The target was acylphosphatase from a bacterium of the candidate phyla.

Target sequence: MKTYEILVKGYVQGVGFRYFVQRLAKKIGVKGYVKNLYSGDVLIIAQGENFQLEDFLKRVKTEHPYAEVNEMLIKEIQSSEFDDFTIEY

Starting minibinder sequence: SLEELLNTENSGKKRTLVGILEKVDPNADEGDKIFVVKLFANKGLDKVMDFFEKVYGLDDEEIKFYKKLVKSQ

Computed backbone of the complex, before any changes:
Amino acid sequence: MKTYEILVKGYVQGVGFRYFVQRLAKKIGVKGYVKNLYSGDVLIIAQGENFQLEDFLKRVKTEHPYAEVNEMLIKEIQSSEFDDFTIEY
Amino acid sequence: SLEELLNTENSGKKRTLVGILEKVDPNADEGDKIFVVKLFANKGLDKVMDFFEKVYGLDDEEIKFYKKLVKSQ
């Protein structure tokens, strides 16, 4: 089990991206949260097994037909255990 | 502004689409609402239904229901 901090850059706010990310995370079994940043970027904290995180990252980058994900900056972090995937503010 | 967009052609349909968005995503903000209204105005109802299906995961029955609801406005 690992935790990633993911900074998503591009046209990613105002297109239901946070809801899409939450729905995808729940489907795969990834825990954590997603929030909009004042920069226009989206922050994702994603916790799961390696195979879950690999699937999640691929789908976040490619599967929203109305967003444009230009860059994802990924860093492994230490965290407490999450039990759900939420939208934060 | 969102209000300016809602007070133009197809006001009833636009307001209905915003209501649908608010129901499926209680966290929707003004930018999310503006996007849906502009998508409708520029690309039409079928494109908005595709957006709801692919982004919000609405199923065929929900899409059929909401499409009829918007058309009735």

All structures and outcomes described here came from computational prediction, and none was measured in an experiment.

Swapping D25L and F35W together seemed to hurt predicted binding severely. In the starting binder, Asp25 lay in a loop against the target's Tyr19, while Phe35, in helix 3, packed against the target's Val15 and Tyr66. The variant could not be placed on the target with confidence. The larger tryptophan may have crowded its site, but either swap could have been responsible.

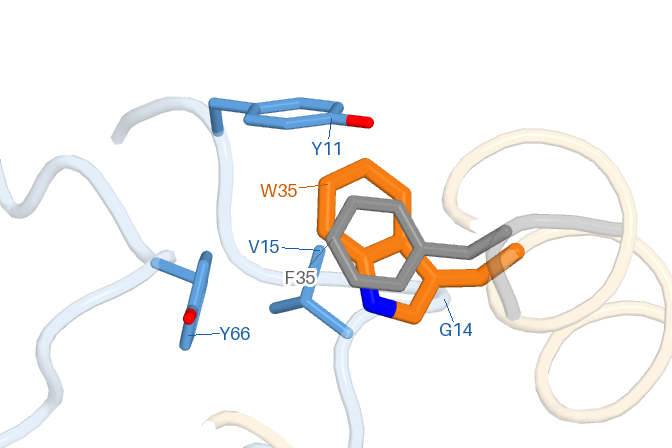
F35W is shown near the target's Tyr11, Gly14, Val15 and Tyr66, with the old side chain gray, the new one orange and target residues blue. In every panel, a dashed line is a polar contact in that particular model; the discussion ignores those that don't recur across predictions.

The Y56F variant showed poorer predicted binding. Tyr56, in the binder's helix 4, had rested on the target's Tyr19. Phenylalanine kept that contact and also reached the target's Gly16, so the contacts did not explain the cost of removing the hydroxyl.

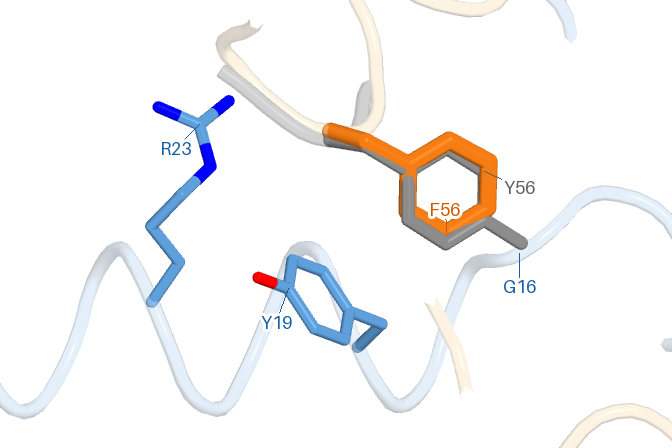
Y56F is shown with the target's Gly16, Tyr19 and Arg23.

After N27G and F35S, the binder was predicted to lose affinity relative to the parent sequence, still the starting design. Its loop residue Asn27 had packed against and hydrogen-bonded to the target's Tyr89, whereas glycine offered only a backbone hydrogen bond. Ser35 bonded to the backbone of the target's Gly14 but gave up the packing on Val15 and Tyr66. The binder's Asp32 also lost its bond to the target's Gly16 backbone. Reduced packing at either swapped position could have contributed.

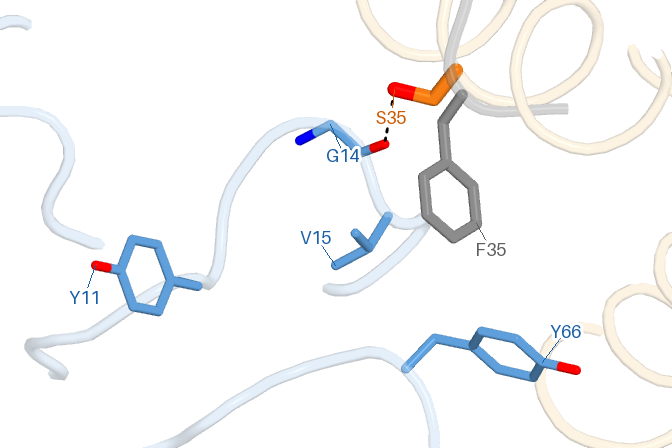
F35S is shown with the target's Tyr11, Gly14, Val15 and Tyr66.

On its own, F35L appeared to weaken modelled binding greatly. Leucine still touched the target's Val15 but no longer met Tyr66. Hydrophobicity alone was evidently insufficient here, and the flat phenyl ring probably served to span both residues.

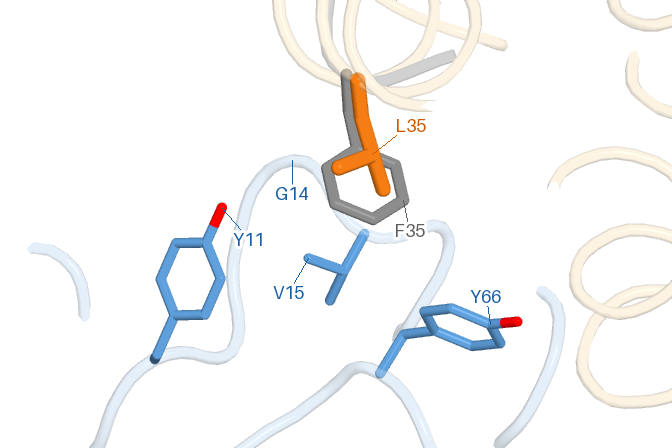
F35L is shown with the target's Tyr11, Gly14, Val15 and Tyr66.

The Y56D variant showed far poorer predicted binding, and no reliable arrangement of the complex emerged. The swap replaced the ring lying against the target's Tyr19 with a short carboxylate, a group that is costly to shield from water.

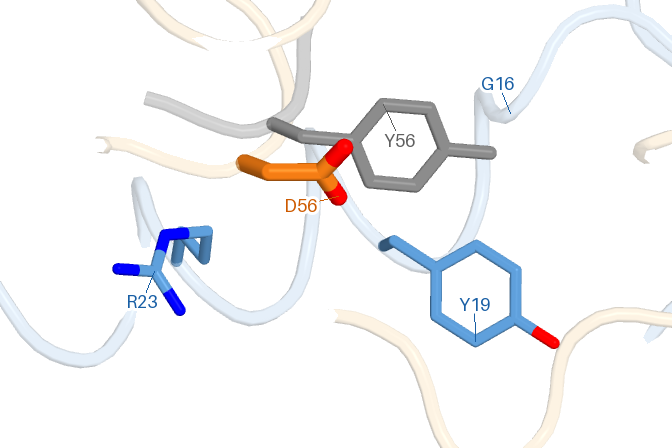
Y56D is shown with the target's Gly16, Tyr19 and Arg23.

With N27H, the binder was expected to gain affinity over the parent sequence. Histidine preserved the asparagine's packing and hydrogen bond with the target's Tyr89 and added packing on Ile87. An imidazole combines a flat face with polar nitrogens, which plausibly suited these neighbors. The binder's Asp32 also gained a bond to the target's Val15 backbone. This variant became the parent sequence.

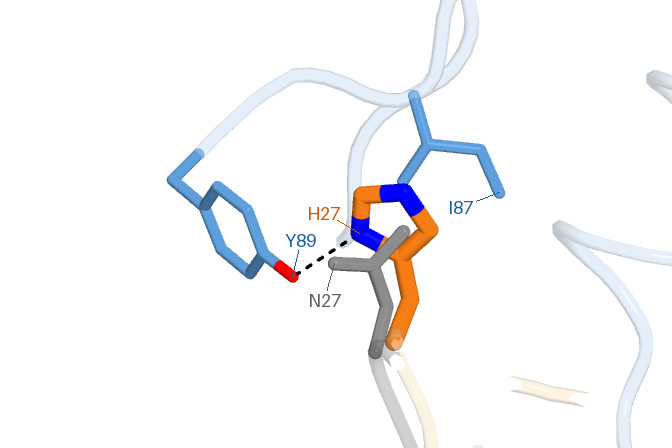
N27H is shown with the target's Ile87 and Tyr89.

The swap D32Q seemed to hurt predicted binding. Asp32, in the binder's helix 3, had hydrogen-bonded to the backbone of the target's Val15 and Gly16 and formed a salt bridge with Arg18. The longer, neutral glutamine kept only the packing on the target's Gly14. Nearby, the binder's Asp29 lost its salt bridge to Arg18, and His27 lost its Ile87 contact and Tyr89 hydrogen bond, suggesting a disturbance of the adjoining loop.

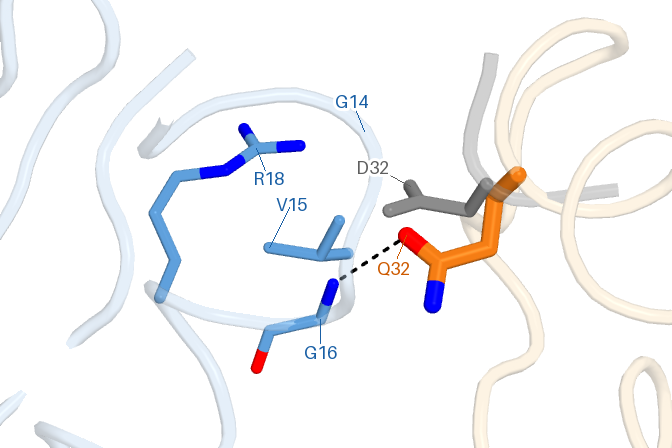
D32Q is shown with the target's Gly14, Val15, Gly16 and Arg18.

The variant combining D32V and Y56N showed essentially unchanged predicted binding and was not retained. Val32 gave up the aspartate's polar bonds but packed on the target's Gly14 and Val15, while Asn56 only grazed the target's Tyr19 and Arg23. The binder's Val24 gained a backbone hydrogen bond to Tyr19, and His27 stopped packing on Tyr89. Gains may have offset losses; in this combination, neither Asp32 nor Tyr56 was indispensable.

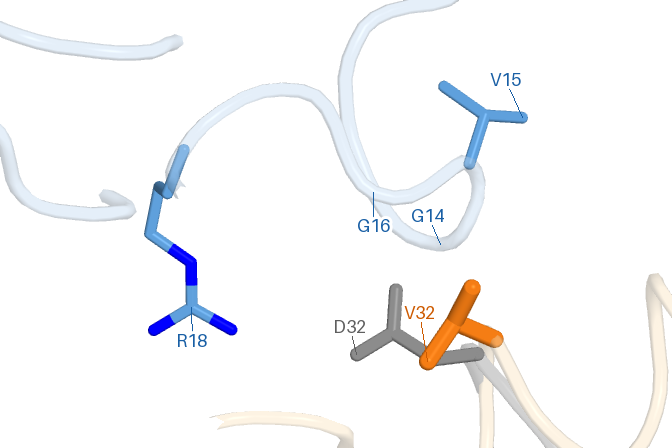
D32V is shown with the target's Gly14, Val15, Gly16 and Arg18.

After V55Y, predicted affinity fell far below that of the parent sequence. Val55, in the binder's helix 4, had nestled against the target's Gly16 and His64, with its backbone hydrogen-bonded to Arg23. The variant had no dependable docked structure, perhaps because this space could not hold an aromatic ring.

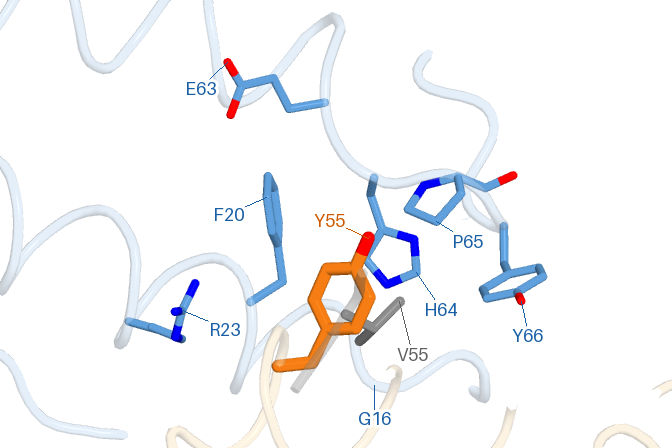
V55Y is shown with the target's Gly16, Phe20, Arg23, Glu63, His64, Pro65 and Tyr66.

Together, F51L and Y56D appeared very damaging to predicted binding and left the binder's placement uncertain. They removed the helix 4 rings that had packed on the target's Val15 and Tyr66 (from position 51) and Tyr19 (from position 56). Since Y56D had been highly unfavorable alone, this variant revealed little about leucine at 51.

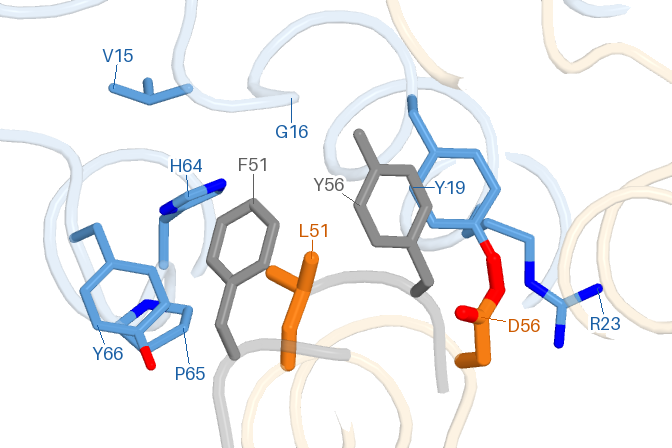
Y56D and F51L are shown with the target's Val15, Gly16, Tyr19, Arg23, His64, Pro65 and Tyr66.

The V55R variant showed much poorer computed binding, again without a trustworthy complex. Arginine was probably too long for the valine's place against the target's Gly16 and His64, and it would have brought positive charge near the target's Arg23.

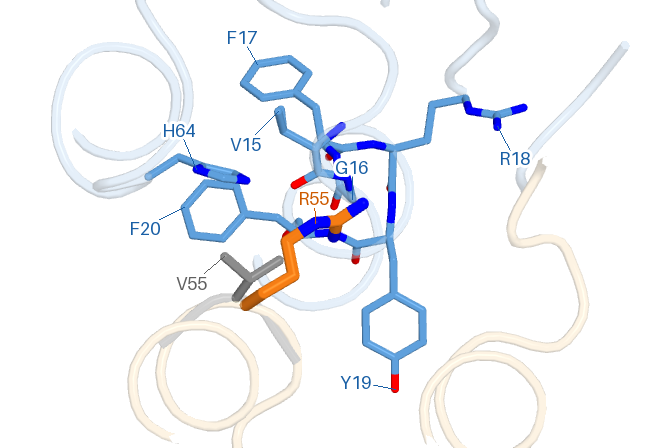
V55R, laid onto the parent's pose, is shown with the target's Val15, Gly16, Phe17, Arg18, Tyr19, Phe20 and His64.

After G31R, the binder was predicted to gain greatly in affinity. Gly31, in helix 3, had scarcely reached the target's Gly14. Arginine extended to the target's Gln13, packing against it and forming a hydrogen bond. This added contact probably helped, as may replacing a flexible glycine within a helix. The binder's His27 gained a backbone bond to the target's Arg18, while Asp32 lost its salt bridge to that residue. This variant became the parent sequence.

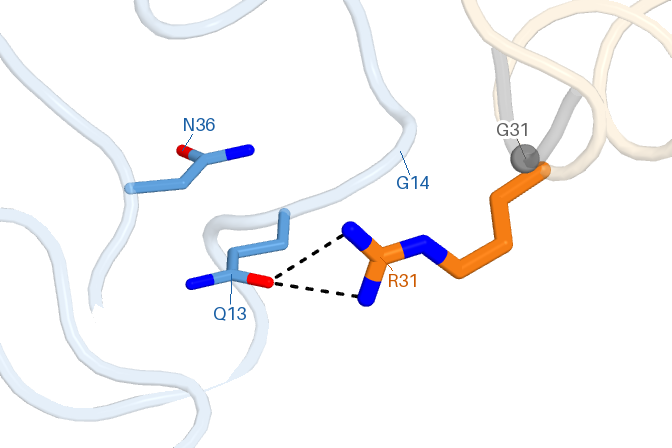
G31R is shown with the target's Gln13, Gly14 and Asn36.

The swap F65Y seemed neutral for predicted binding and was set aside. Neither ring at this position in the binder's helix 5 made a lasting contact with the target, so the added hydroxyl had no partner there.

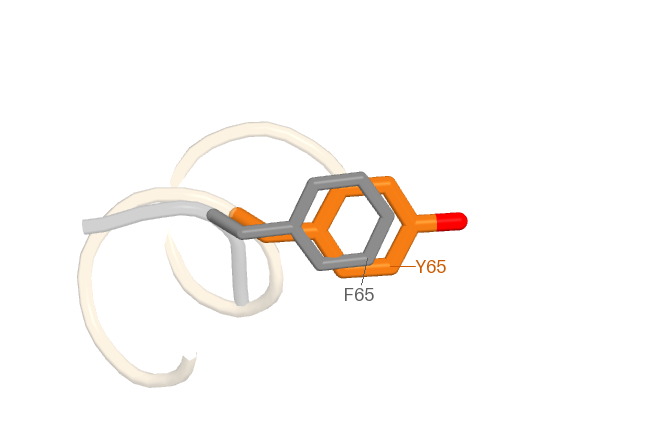
F65Y is shown, with no target residue close enough to be drawn.

The variant carrying F35D and V55N showed far poorer predicted binding, with no convincing binding geometry. Polar groups replaced both the ring against the target's Val15 and Tyr66 and the valine against its Gly16 and His64. Lost nonpolar packing was a likely cause, although the two effects could not be separated.

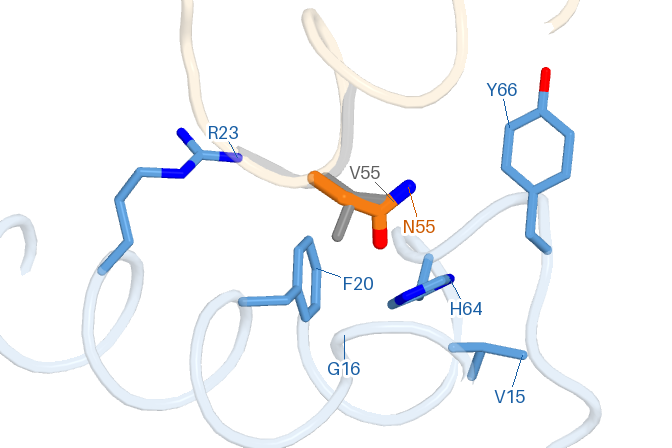
V55N, laid onto the parent's pose, is shown with the target's Val15, Gly16, Phe20, Arg23, His64 and Tyr66.

With E9P, predicted affinity stayed about level with the parent sequence, which was kept. This binder loop position had no persistent target contact as either glutamate or proline, and it apparently tolerated the more rigid backbone.

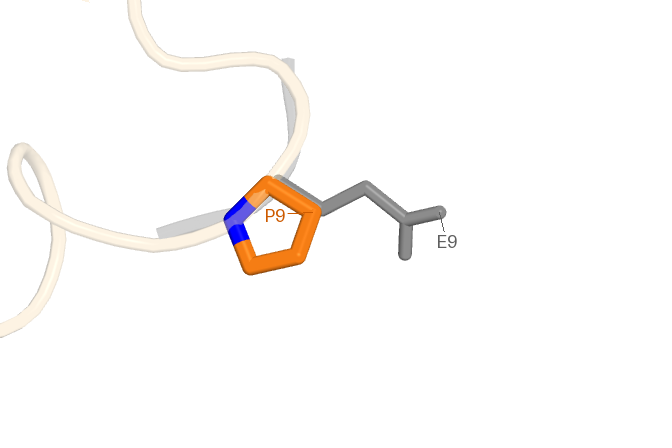
E9P is shown, with no target residue close enough to be drawn.

The swap K54R appeared to make little difference to modelled binding and was not adopted. Like lysine, arginine at this helix 4 position packed on the target's Pro65 and bonded to Arg23 through its own backbone. Neither interaction seemed to depend on which charged group ended the side chain.

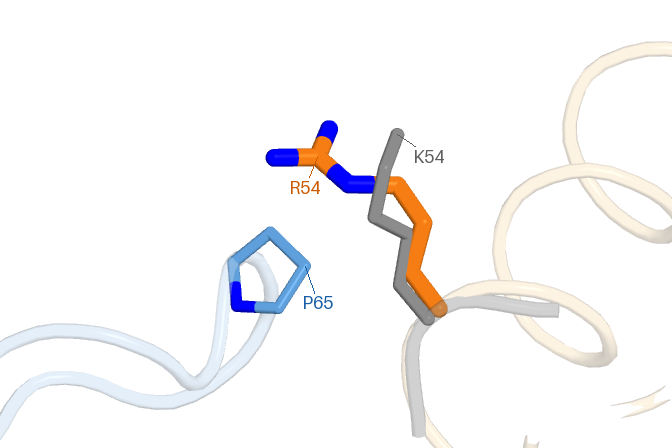
K54R is shown with the target's Pro65.

The F35K variant showed much poorer predicted binding. Lysine touched the target's Gly14 but lost the packing on Val15 and Tyr66. A flexible, charged chain was probably a poor substitute for a broad nonpolar ring.

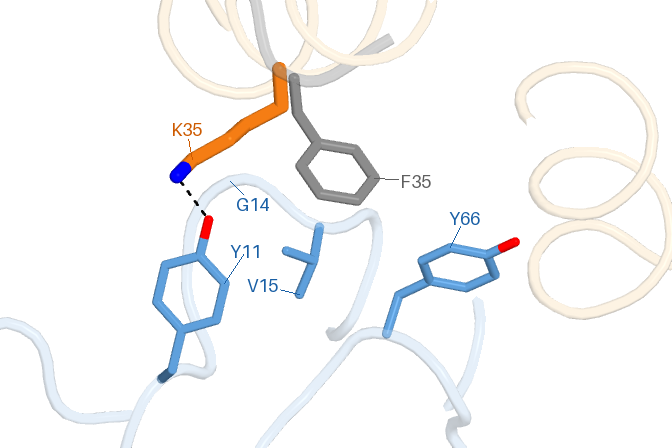
F35K is shown with the target's Tyr11, Gly14, Val15 and Tyr66.

After V55L, the binder was expected to lose a great deal of affinity. Leucine kept the contacts with the target's Arg23 and His64, but left Gly16 and reached Pro65 and Tyr66. The binder's Leu39 lost its packing on Tyr66, and Lys47 its backbone bond to it. Even slight extra bulk seemed to disturb this region, despite new polar contacts from the binder's Asp29 to the target's Asn36 and from Asp32 to Arg18.

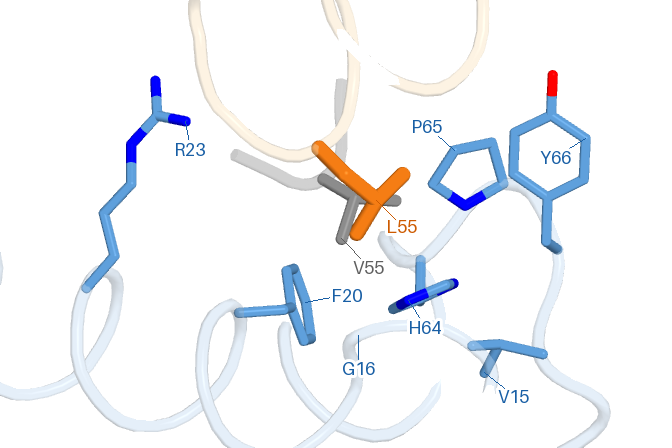
V55L is shown with the target's Val15, Gly16, Phe20, Arg23, His64, Pro65 and Tyr66.

Paired in helix 4, D50E and F51Y seemed to help predicted binding. Tyr51 preserved the phenylalanine's packing on the target's Val15 and Tyr66 and added a hydrogen bond to the Val15 backbone. Glu50 lost the aspartate's bond to Tyr66 and made no stable target contact. The binder's Lys47 also left Tyr66, while Val55 gained packing on the target's Pro65. The new hydroxyl was a plausible source of the gain, but neither swap was tried alone. Both were retained.

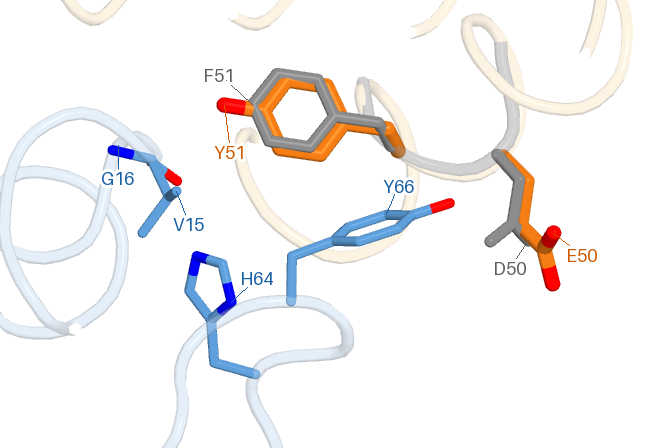
F51Y and D50E are shown with the target's Val15, Gly16, His64 and Tyr66.

The best design thus carried N27H, G31R, D50E and F51Y. It had a confidently modelled interface and was predicted to bind far better than the starting design.

Final sequence: SLEELLNTENSGKKRTLVGILEKVDPHADERDKIFVVKLFANKGLDKVMEYFEKVYGLDDEEIKFYKKLVKSQ

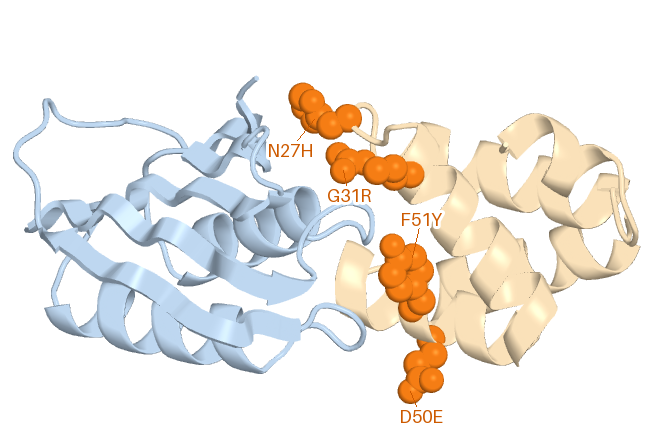
The final complex is shown with the target pale blue, the binder pale orange and the side chains that differ from the start as orange spheres.

For this target, the predictions favored close nonpolar packing on Val15, Gly16, His64 and Tyr66. On the binder, that meant phenylalanine at 35, compact valine at 55 and an aromatic ring at 51, with tyrosine, alongside Glu50, able to bond to the target's backbone. Every variant that replaced Phe35 or Val55 fared worse, even with leucine.

Around this center, they favored side chains that could both pack and hydrogen-bond: arginine at 31 for the target's Gln13, and histidine at 27 for its Ile87 and Tyr89. The binder's Asp29 paired with the target's Arg18, Asp32 engaged the backbone of its Val15 and Gly16, and Tyr56 rested on its Tyr19, although Val32 with Asn56 was a comparable alternative. Binder positions 9, 54 and 65 tolerated the swaps tried. The predictions argued against extra bulk at 55, loss of the ring or addition of charge at 35, glutamine at 32, and aspartate or phenylalanine at 56.